The target was an MbcA/ParS/Xre antitoxin family protein from Burkholderiales, possibly a single domain of it.

Target sequence (residues unprefixed): MLNSRDPKKEQLAALRAEVVRMVAESGNPEGFDPDSWLQQWLSSPNPALGNRQPDSLLDSPDGFQDVLDVLRSMQSGAYR

Starting antibody Fv (heavy chain H: and light chain L:, each numbered sequentially): VH: DVQLQESGPSLVKPSQTLSLTCSVTGDPSTVVVLSWIRKFPGNRLEYMGYVNSDGNTNYNPSLKSRISITRDTSKNQYYLDLNSVTTEDTATYYCANGSFNYWGQGTLVTVSA VL: DIVLTQSPATLSVTPGNSVSLSCRASQSISKILHWYQQKSHESPRLLIKYASRLMSGIPSRFSGSGSGTDFTLSINSVETEDFGMYFCQQVKSWPLTFGGGTKLEIK

Folding the sequences together gives this model.
């Protein structure tokens, strides 16, 4: 079992939980693969993050919060 | 900490190319995306474009035929070239990082015959 | 392009009073909006990211709210150092755009 003091692992788990929650509330959860979706999303430059890849931001508290804010906006900002 | 500083000419003649440099000092690893922004007389701000760590760029469509943003990774410098300037390009030019929490001091460029 | 309309253009206030500055987007931008302060002869200072997240080092009298098209920057008990220009910026859609600004001045 991995050490709970690995902050990137804990941050990834938090992002995964958020994706699962958002899809259950607002999307079609059947057939959805949150791990595959999140891997692709984290590696893709995002305009709302200054066109940075989200996975490059997870190592700092401010960067992680930026990623989380952008991820949550996909639910609250009327589905794009 | 990181520091950004713009440099270049303060006066450019119409039809010439405006060329500016943004120098990054301190911890340059915190600058993954470098943006250029300008402020016109009358306090209007315009986002001009960016370059990222892979060298990929995106430009404001209003400038796309005239703008080039490049970088020199060995010097931690970023460059703005704006071709065919007119007096309407008179502005204070800023560089900023991708999260917009670090800005240079800005440099006023006047375009005048 | 997404147009951001800031109102009022100028807001006169006596220090100690509270104010609200408006930013309205021409289409929904979710919460993907930043607020800046800019004083004379200075660079813009990022106050708030993503509509409501206050940046480190910014006094707690500043707060942000809103989603969709209507956003507010609030300053509780304005202090003399708060006078200057305030800009909103959307970072939802390319090209990124700024509002026209609100000047906060002493009454």
């Amino acid at each position: 079992m991995l050490n709970s003091r690995d902050p990137k692992k804990e941050q990834l788990a938090a992002l995964r939980a958020e994706v699962v929650r958002m899809v259950a509330e607002s999307g079609n959860p059947e057939g959805f693969d949150p791990d595959s979706w999140l891997q692709q999303w984290l590696s893709s430059p995002n305009p709302a993050l200054g066109n940075r890849q989200p996975d490059s931001l997870l190592d700092s508290p401010d960067g992680f919060q930026d990623v989380l804010d952008v991820l949550r906006s996909m639910q609250s900002g009327a589905y794009r | 900490d990181v520091q950004l500083q713009e440099s270049g000419p303060s006066l450019v003649k119409p039809s010439q190319t405006l060329s500016l440099t943004c120098s990054v000092t301190g911890d340059p690893s915190t600058v993954v995306v470098l943006s250029w922004i300008r402020k016109f007389p009358g306090n209007r701000l315009e986002y001009m474009g960016y370059v990222n760590s892979d060298g990929n760029t995106n430009y404001n469509p209003s400038l796309k035929s005239r703008i080039s943003i490049t970088r020199d990774t060995s010097k931690n410098q970023y460059y703005l070239d704006l071709n065919s300037v007119t007096t309407e390009d008179t502005a204070t030019y800023y560089c900023a990082n991708g999260s917009f929490n670090y800005w240079g001091q800005g440099t006023l460029v006047t375009v005048s015959a | 392009d997404i147009v951001l309309t800031q109102s009022p253009a100028t807001l006169s206030v006596t220090p100690g009073n509270s104010v609200s500055l408006s930013c309205r987007a021409s289409q929904s931008i979710s919460k993907i909006l930043h607020w800046y302060q800019q004083k004379s002869h200075e660079s813009p200072r990022l106050l708030i990211k993503y509509a409501s997240r206050l940046m480190s080092g910014i006094p707690s009298r500043f707060s942000g709210s809103g989603s969709g098209t209507d956003f507010t920057l609030s300053i509780n008990s304005v202090e003399t150092e708060d006078f200057g220009m305030y800009f909103c910026q959307q970072v939802k859609s390319w090209p990124l755009t700024f509002g026209g600004g609100t000047k906060l001045e002493i009454k």

Nothing was measured in a lab, so every structure is a computed model and every effect was judged from the predicted interface.

The first variant was H:V32P + L:S30G. In the starting design, H:V32 in CDR-H1 rested against target R52, and L:S30 in CDR-L1 lay against target S73. The pair outperformed the start in silico and became the running best. H:P32 kept the contact with R52, while L:G30 had no steady partner. Proline may have stiffened its loop in a useful shape, but the two mutations were not tested apart.

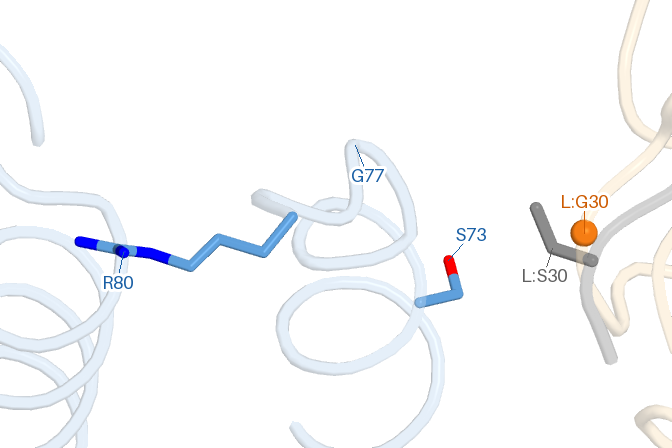
L:S30G near target S73, G77 and R80, with the old side chain in gray, the new one in orange and target residues in blue. Dashes in these pictures mark polar contacts in a single prediction; the text follows the consensus of the predictions, so the two can differ.

H:V33Y + H:Y50I changed two residues facing a target loop. H:V33 in CDR-H1 had grazed G50, N51 and R52, and H:Y50 in CDR-H2 had leaned on N51. The predicted effect was strongly negative, and both mutations were dropped. The antibody could no longer be placed on the target with confidence. A tyrosine may have been too large for the valine's space, or isoleucine may have been a poor substitute for the ring against N51.

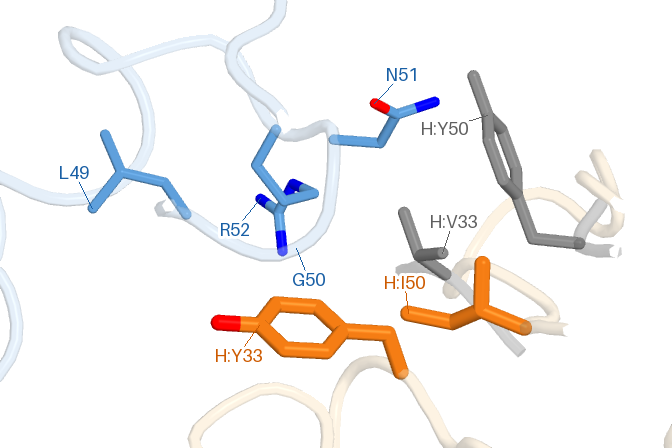
H:V33Y + H:Y50I beside target L49, G50, N51 and R52.

L:W94L replaced a CDR-L3 tryptophan that had made no consistent contact with the target. This variant outperformed the running best in silico and took its place. L:L94 settled against target P47. A proline ring offers a small nonpolar surface, and the compact, flexible leucine probably fitted against it more easily than the broad indole did.

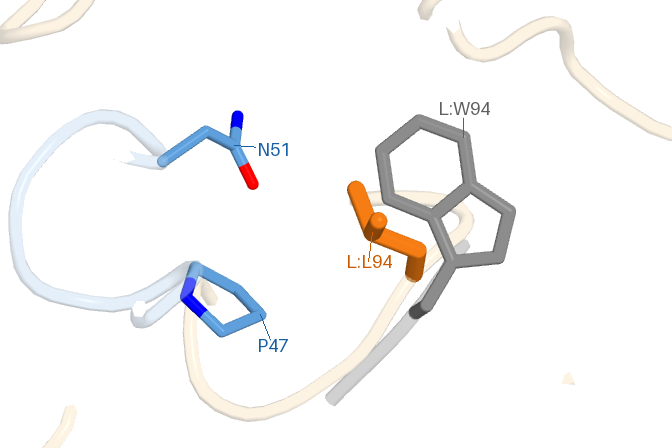
L:W94L with target P47 and N51.

Next came H:P32M, at the CDR-H1 proline that sat against target R52. Its predicted effect was negative, so the proline stayed. Methionine still touched R52, and the contacts alone did not explain the decline. One possibility is that proline's restraint on the backbone was worth more than a longer, more mobile side chain.

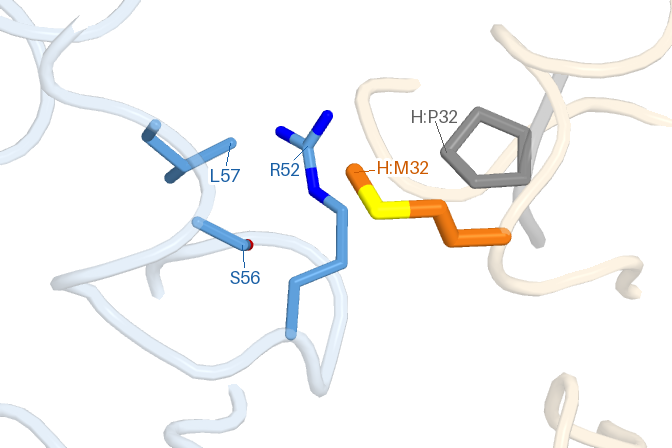
H:P32M with target R52, S56 and L57.

H:V33H put an imidazole ring where valine had only brushed target G50 and R52. The variant underperformed by a wide margin in silico and was discarded. H:H33 lay against both residues and hydrogen-bonded to the G50 backbone, and H:Y50 gained a hydrogen bond to N51, but H:P32 lost its contact with R52. The larger ring may have displaced the neighboring proline from the target. Extra hydrogen bonds did not make a better predicted interface here.

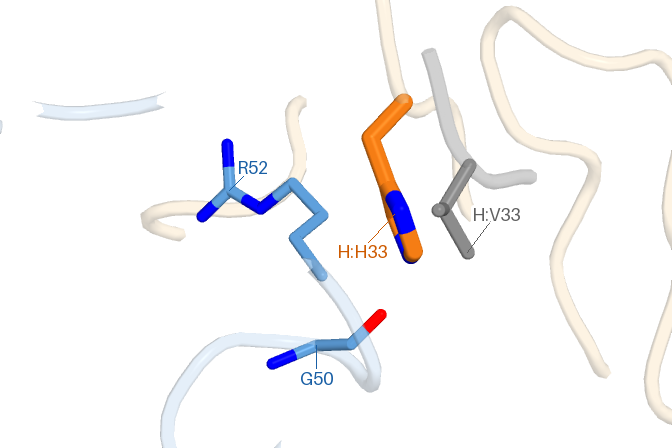
H:V33H with target G50 and R52.

L:G30K + L:R53L added a positive charge in CDR-L1 and removed one from CDR-L2. L:G30 had been in faint contact with target S73. L:R53 had lain along Q65, D66 and D69, forming salt bridges with the aspartates and a hydrogen bond to the Q65 backbone. The predicted effect was sharply negative, and neither mutation was kept. No reliable docking emerged. Leucine could not pair with the acidic face of that helix, which made it the likelier cause, although the lysine may have contributed.

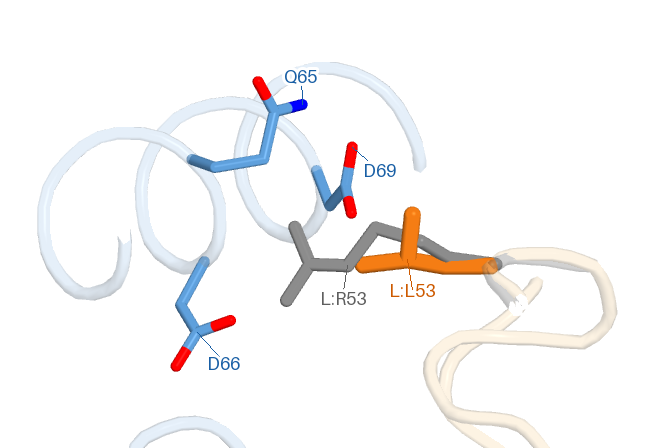
L:R53L overlaid on the earlier design's pose, with target Q65, D66 and D69.

In H:G98N + L:Y50R, the CDR-H3 glycine had just reached target G50. The CDR-L2 tyrosine had covered target D66, D69 and V70 while hydrogen-bonding to the A48 backbone. In silico the pair badly underperformed the running best and was set aside. The binding mode became uncertain. Arginine might seem suited to the nearby aspartates, but the tyrosine had linked the target's loop and helix, and giving H:G98 a side chain could also have caused crowding.

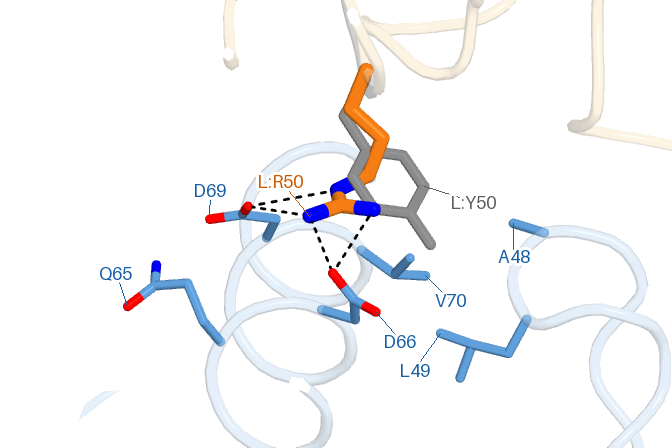
L:Y50R with target A48, L49, Q65, D66, D69 and V70.

L:G30S + L:K31D restored the original serine and reversed the charge next to it in CDR-L1. Both outgoing residues had only skimmed target S73. A large negative effect was predicted, leaving the running best as it was. The modelled complex had no dependable arrangement. Because the starting design had accommodated serine, the aspartate was the stronger suspect, perhaps through repulsion from the acidic patch around target D69.

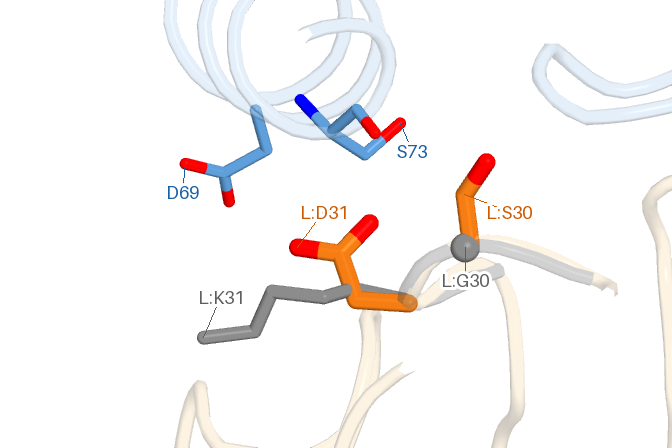
L:G30S + L:K31D overlaid on the earlier design's pose, with target D69 and S73.

L:R53Y exchanged the arginine that had hydrogen-bonded to target Q65 and formed salt bridges with D66 and D69. It underperformed severely in silico, and the arginine was retained. The antibody again lacked a credible placement, this time from a single mutation. Tyrosine offered bulk and a hydrogen-bond donor but no charge, which suggested that the aspartates were best served by a long, positive side chain.

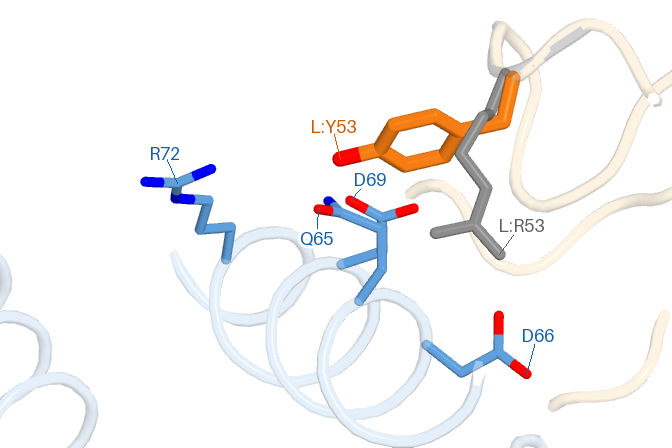
L:R53Y overlaid on the earlier design's pose, with target Q65, D66, D69 and R72.

L:I32L + L:K92L introduced leucines into CDR-L1 and CDR-L3. L:I32 had nestled against target A48, V70 and S73, whereas L:K92 had been at the fringe of P47. The predicted effect was positive, and this became the running best. Each leucine kept its predecessor's contacts, and L:Y50 now also rested on A48. The different branching of L:L32 may have improved the fit, or a neutral L:L92 may have better suited the nonpolar surroundings of P47. Neither could be credited alone.

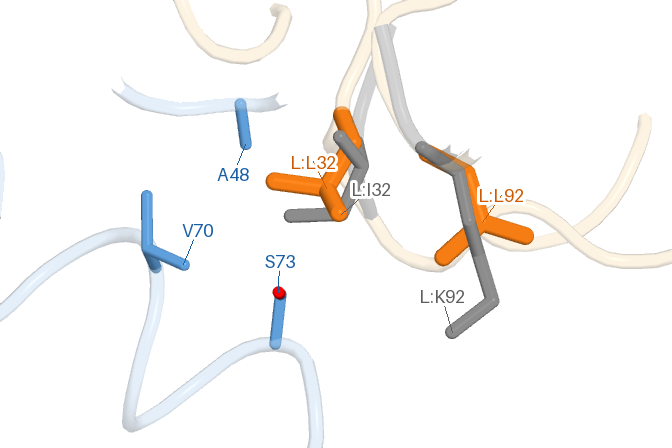
L:I32L + L:K92L with target A48, V70 and S73.

L:Y50R + L:L92F paired the CDR-L2 arginine with a different partner. L:Y50 had spanned target A48, D66, D69 and V70, with its hydrogen bond to the A48 backbone, and L:L92 had lightly touched P47. The combination underperformed in silico and was not carried forward. L:R50 formed a salt bridge with D69 and still met V70, but let go of A48 and D66. L:F92 grazed P47 and M74, and L:K31 gained a backbone hydrogen bond with S73. Meanwhile L:L32 lost V70, L:R53 came off Q65, and the framework residue L:K49 lost its salt bridge with D66. The new charge pair apparently did not offset the disturbance around it, though the phenylalanine may have shared responsibility.

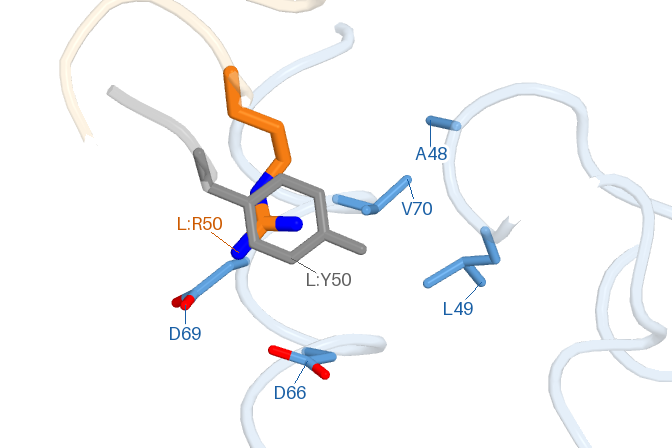
L:Y50R with target A48, L49, D66, D69 and V70.

H:S29T + H:V33I enlarged two CDR-H1 side chains by one carbon each. H:S29 had no regular target contact, and H:V33 had been in glancing contact with target G50, N51 and R52. The predicted effect was negative, and the running best stood. H:T29 also stayed clear of the target, while H:I33 sat more firmly against N51 and R52, so the contacts gave no clear explanation. Every larger residue tried at H:33 had appeared in a poorer variant, hinting at limited room, although only histidine was tested alone.

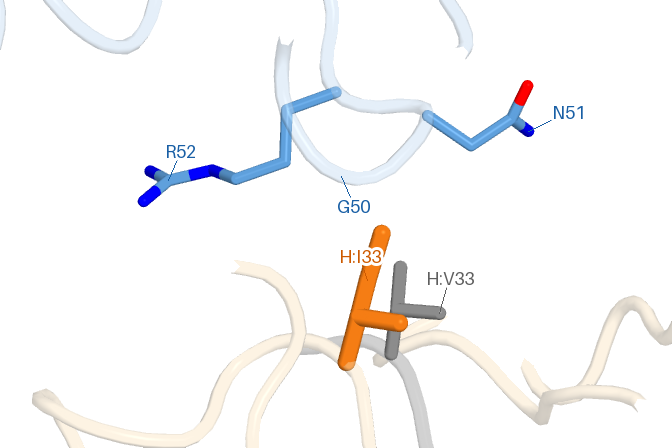
H:V33I with target G50, N51 and R52.

L:Y50E + L:R53E placed two acids in CDR-L2. The tyrosine had joined target A48 to D66, D69 and V70, and the arginine had engaged Q65 and both aspartates. This variant underperformed drastically in silico and was rejected. No trustworthy complex was obtained. The glutamates would have faced an already negative surface, probably adding repulsion to the loss of the ring and the salt bridges.

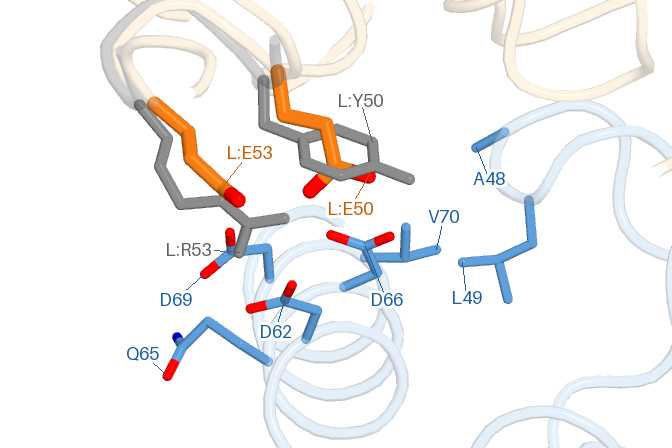
L:Y50E + L:R53E overlaid on the earlier design's pose, with target A48, L49, D62, Q65, D66, D69 and V70.

L:S93P altered a CDR-L3 serine that had made only marginal contact with target P47. The effect was predicted to be strongly negative, so serine remained. The antibody shifted on the target, with L:P93 just reaching A78 and L:L92 pressing against P47, A48 and Y79. In exchange, L:L94 left P47, L:Y50 no longer rested on A48, and L:V91 lost a backbone-to-backbone hydrogen bond with A48. Proline probably reshaped the loop that had held its neighbors in place.

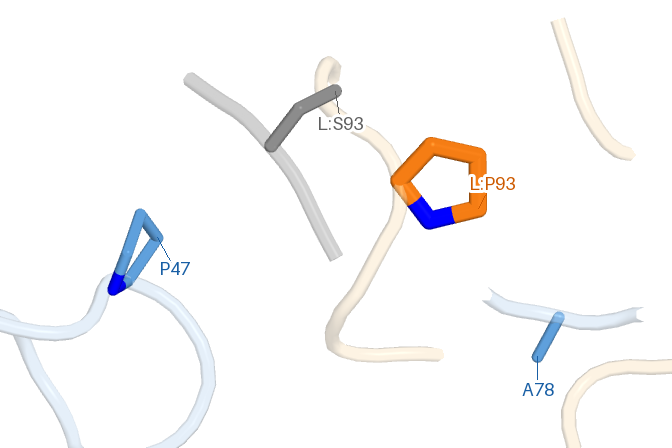
L:S93P with target P47 and A78.

H:F100L + H:N101R changed two CDR-H3 residues, neither of which had a lasting contact with the target. The pair outperformed the running best in silico and replaced it. The new side chains also stayed off the target, and L:Y50 stopped resting on A48 while keeping its hydrogen bond there. The contacts did not account for the gain. An indirect effect on loop shape or on the pairing of the two chains was possible.

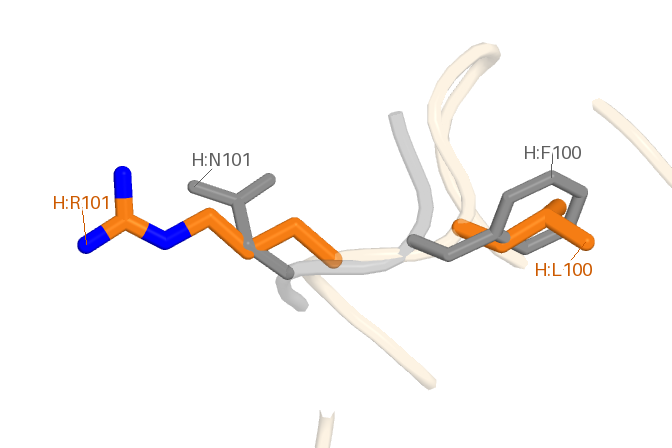
H:F100L + H:N101R, with no target residue near enough to be drawn.

H:S99L + L:Y50L replaced a CDR-H3 serine that had brushed target G50, along with the CDR-L2 tyrosine that lay over D66, D69 and V70 and hydrogen-bonded to A48. The predicted effect was essentially neutral, and the running best was unchanged. H:L99 settled against L49 and G50, and L:K31 gained contact and a backbone hydrogen bond with S73. L:L50 kept D69 and V70 but gave up D66 and the A48 hydrogen bond, while L:L32 lost A48 and V70 and L:R53 lost Q65. Gains and losses may have cancelled. In this combination, at least, the tyrosine was replaceable.

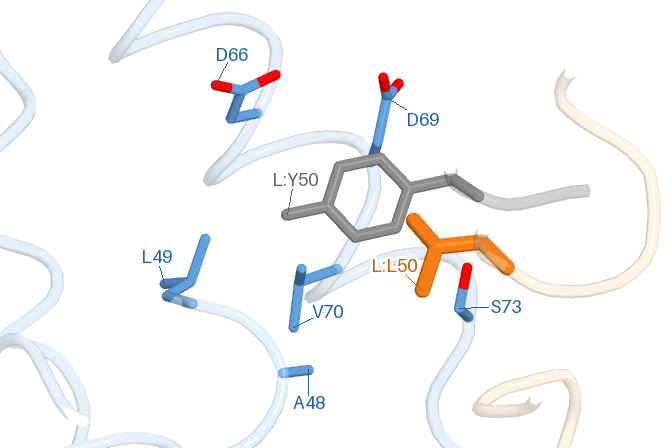
L:Y50L with target A48, L49, D66, D69, V70 and S73.

L:R53E on its own reversed the charge of the arginine that touched target Q65 and paired with D66 and D69. It underperformed in silico, and L:R53 stayed. The glutamate sat close to both aspartates, presumably trading attraction for repulsion. The decline was smaller than with L:R53Y, but the two were made on different backgrounds and could not be compared directly.

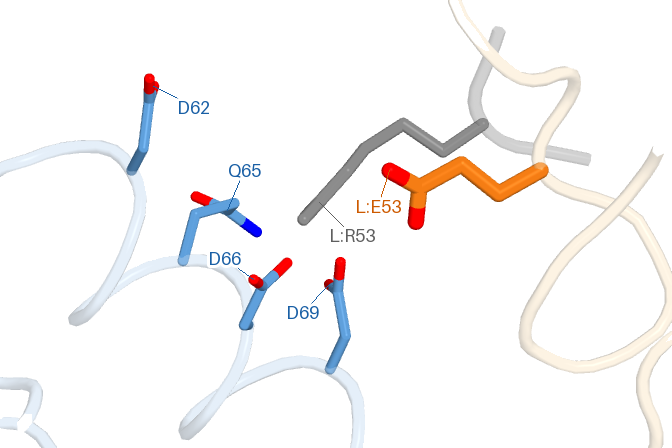
L:R53E with target D62, Q65, D66 and D69.

The best design overall carried H:V32P + H:F100L + H:N101R + L:S30G + L:I32L + L:K92L + L:W94L. It far outperformed the starting design in silico, and its interface was predicted with confidence.

Final sequences: VH: DVQLQESGPSLVKPSQTLSLTCSVTGDPSTVPVLSWIRKFPGNRLEYMGYVNSDGNTNYNPSLKSRISITRDTSKNQYYLDLNSVTTEDTATYYCANGSLRYWGQGTLVTVSA VL: DIVLTQSPATLSVTPGNSVSLSCRASQSIGKLLHWYQQKSHESPRLLIKYASRLMSGIPSRFSGSGSGTDFTLSINSVETEDFGMYFCQQVLSLPLTFGGGTKLEIK

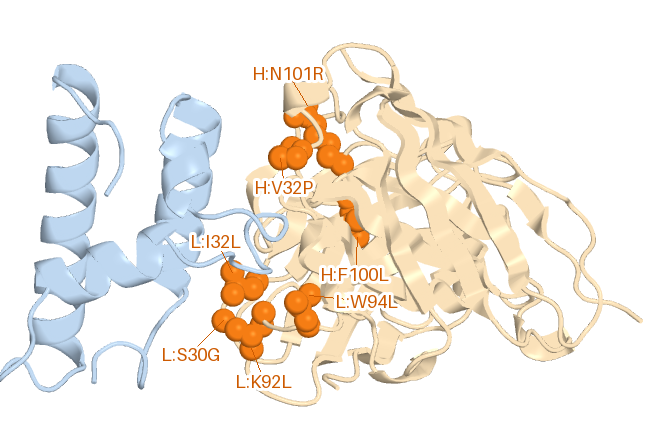
The whole final complex, with the target in pale blue, the binder in pale orange and side chains that differ from the start as orange spheres.

The predictions favored a binder that gripped both the target's P47 to R52 loop and the helical face from Q65 to S73. Against D66 and D69 they favored positive charge, above all L:R53, with L:K49 also pairing with D66. Beside it, L:Y50 covered the helix and hydrogen-bonded to the A48 backbone, and leucine matched it only in a variant that also carried H:S99L. Around P47, A48 and V70, the preference was for medium-sized aliphatic side chains at L:L32, L:V91 and L:L94, with L:V91 adding a backbone hydrogen bond to A48. At N51 and R52, the favored arrangement was a compact H:P32 and H:V33 alongside the ring of H:Y50.

The predictions argued against replacing L:R53, enlarging H:V33, and introducing methionine at H:32 or proline at L:93. Variants with acids at L:31 or L:50, or arginine at L:50, also fared poorly, though always alongside another mutation. A new hydrogen bond or salt bridge was no guarantee of improvement when established contacts around it were lost.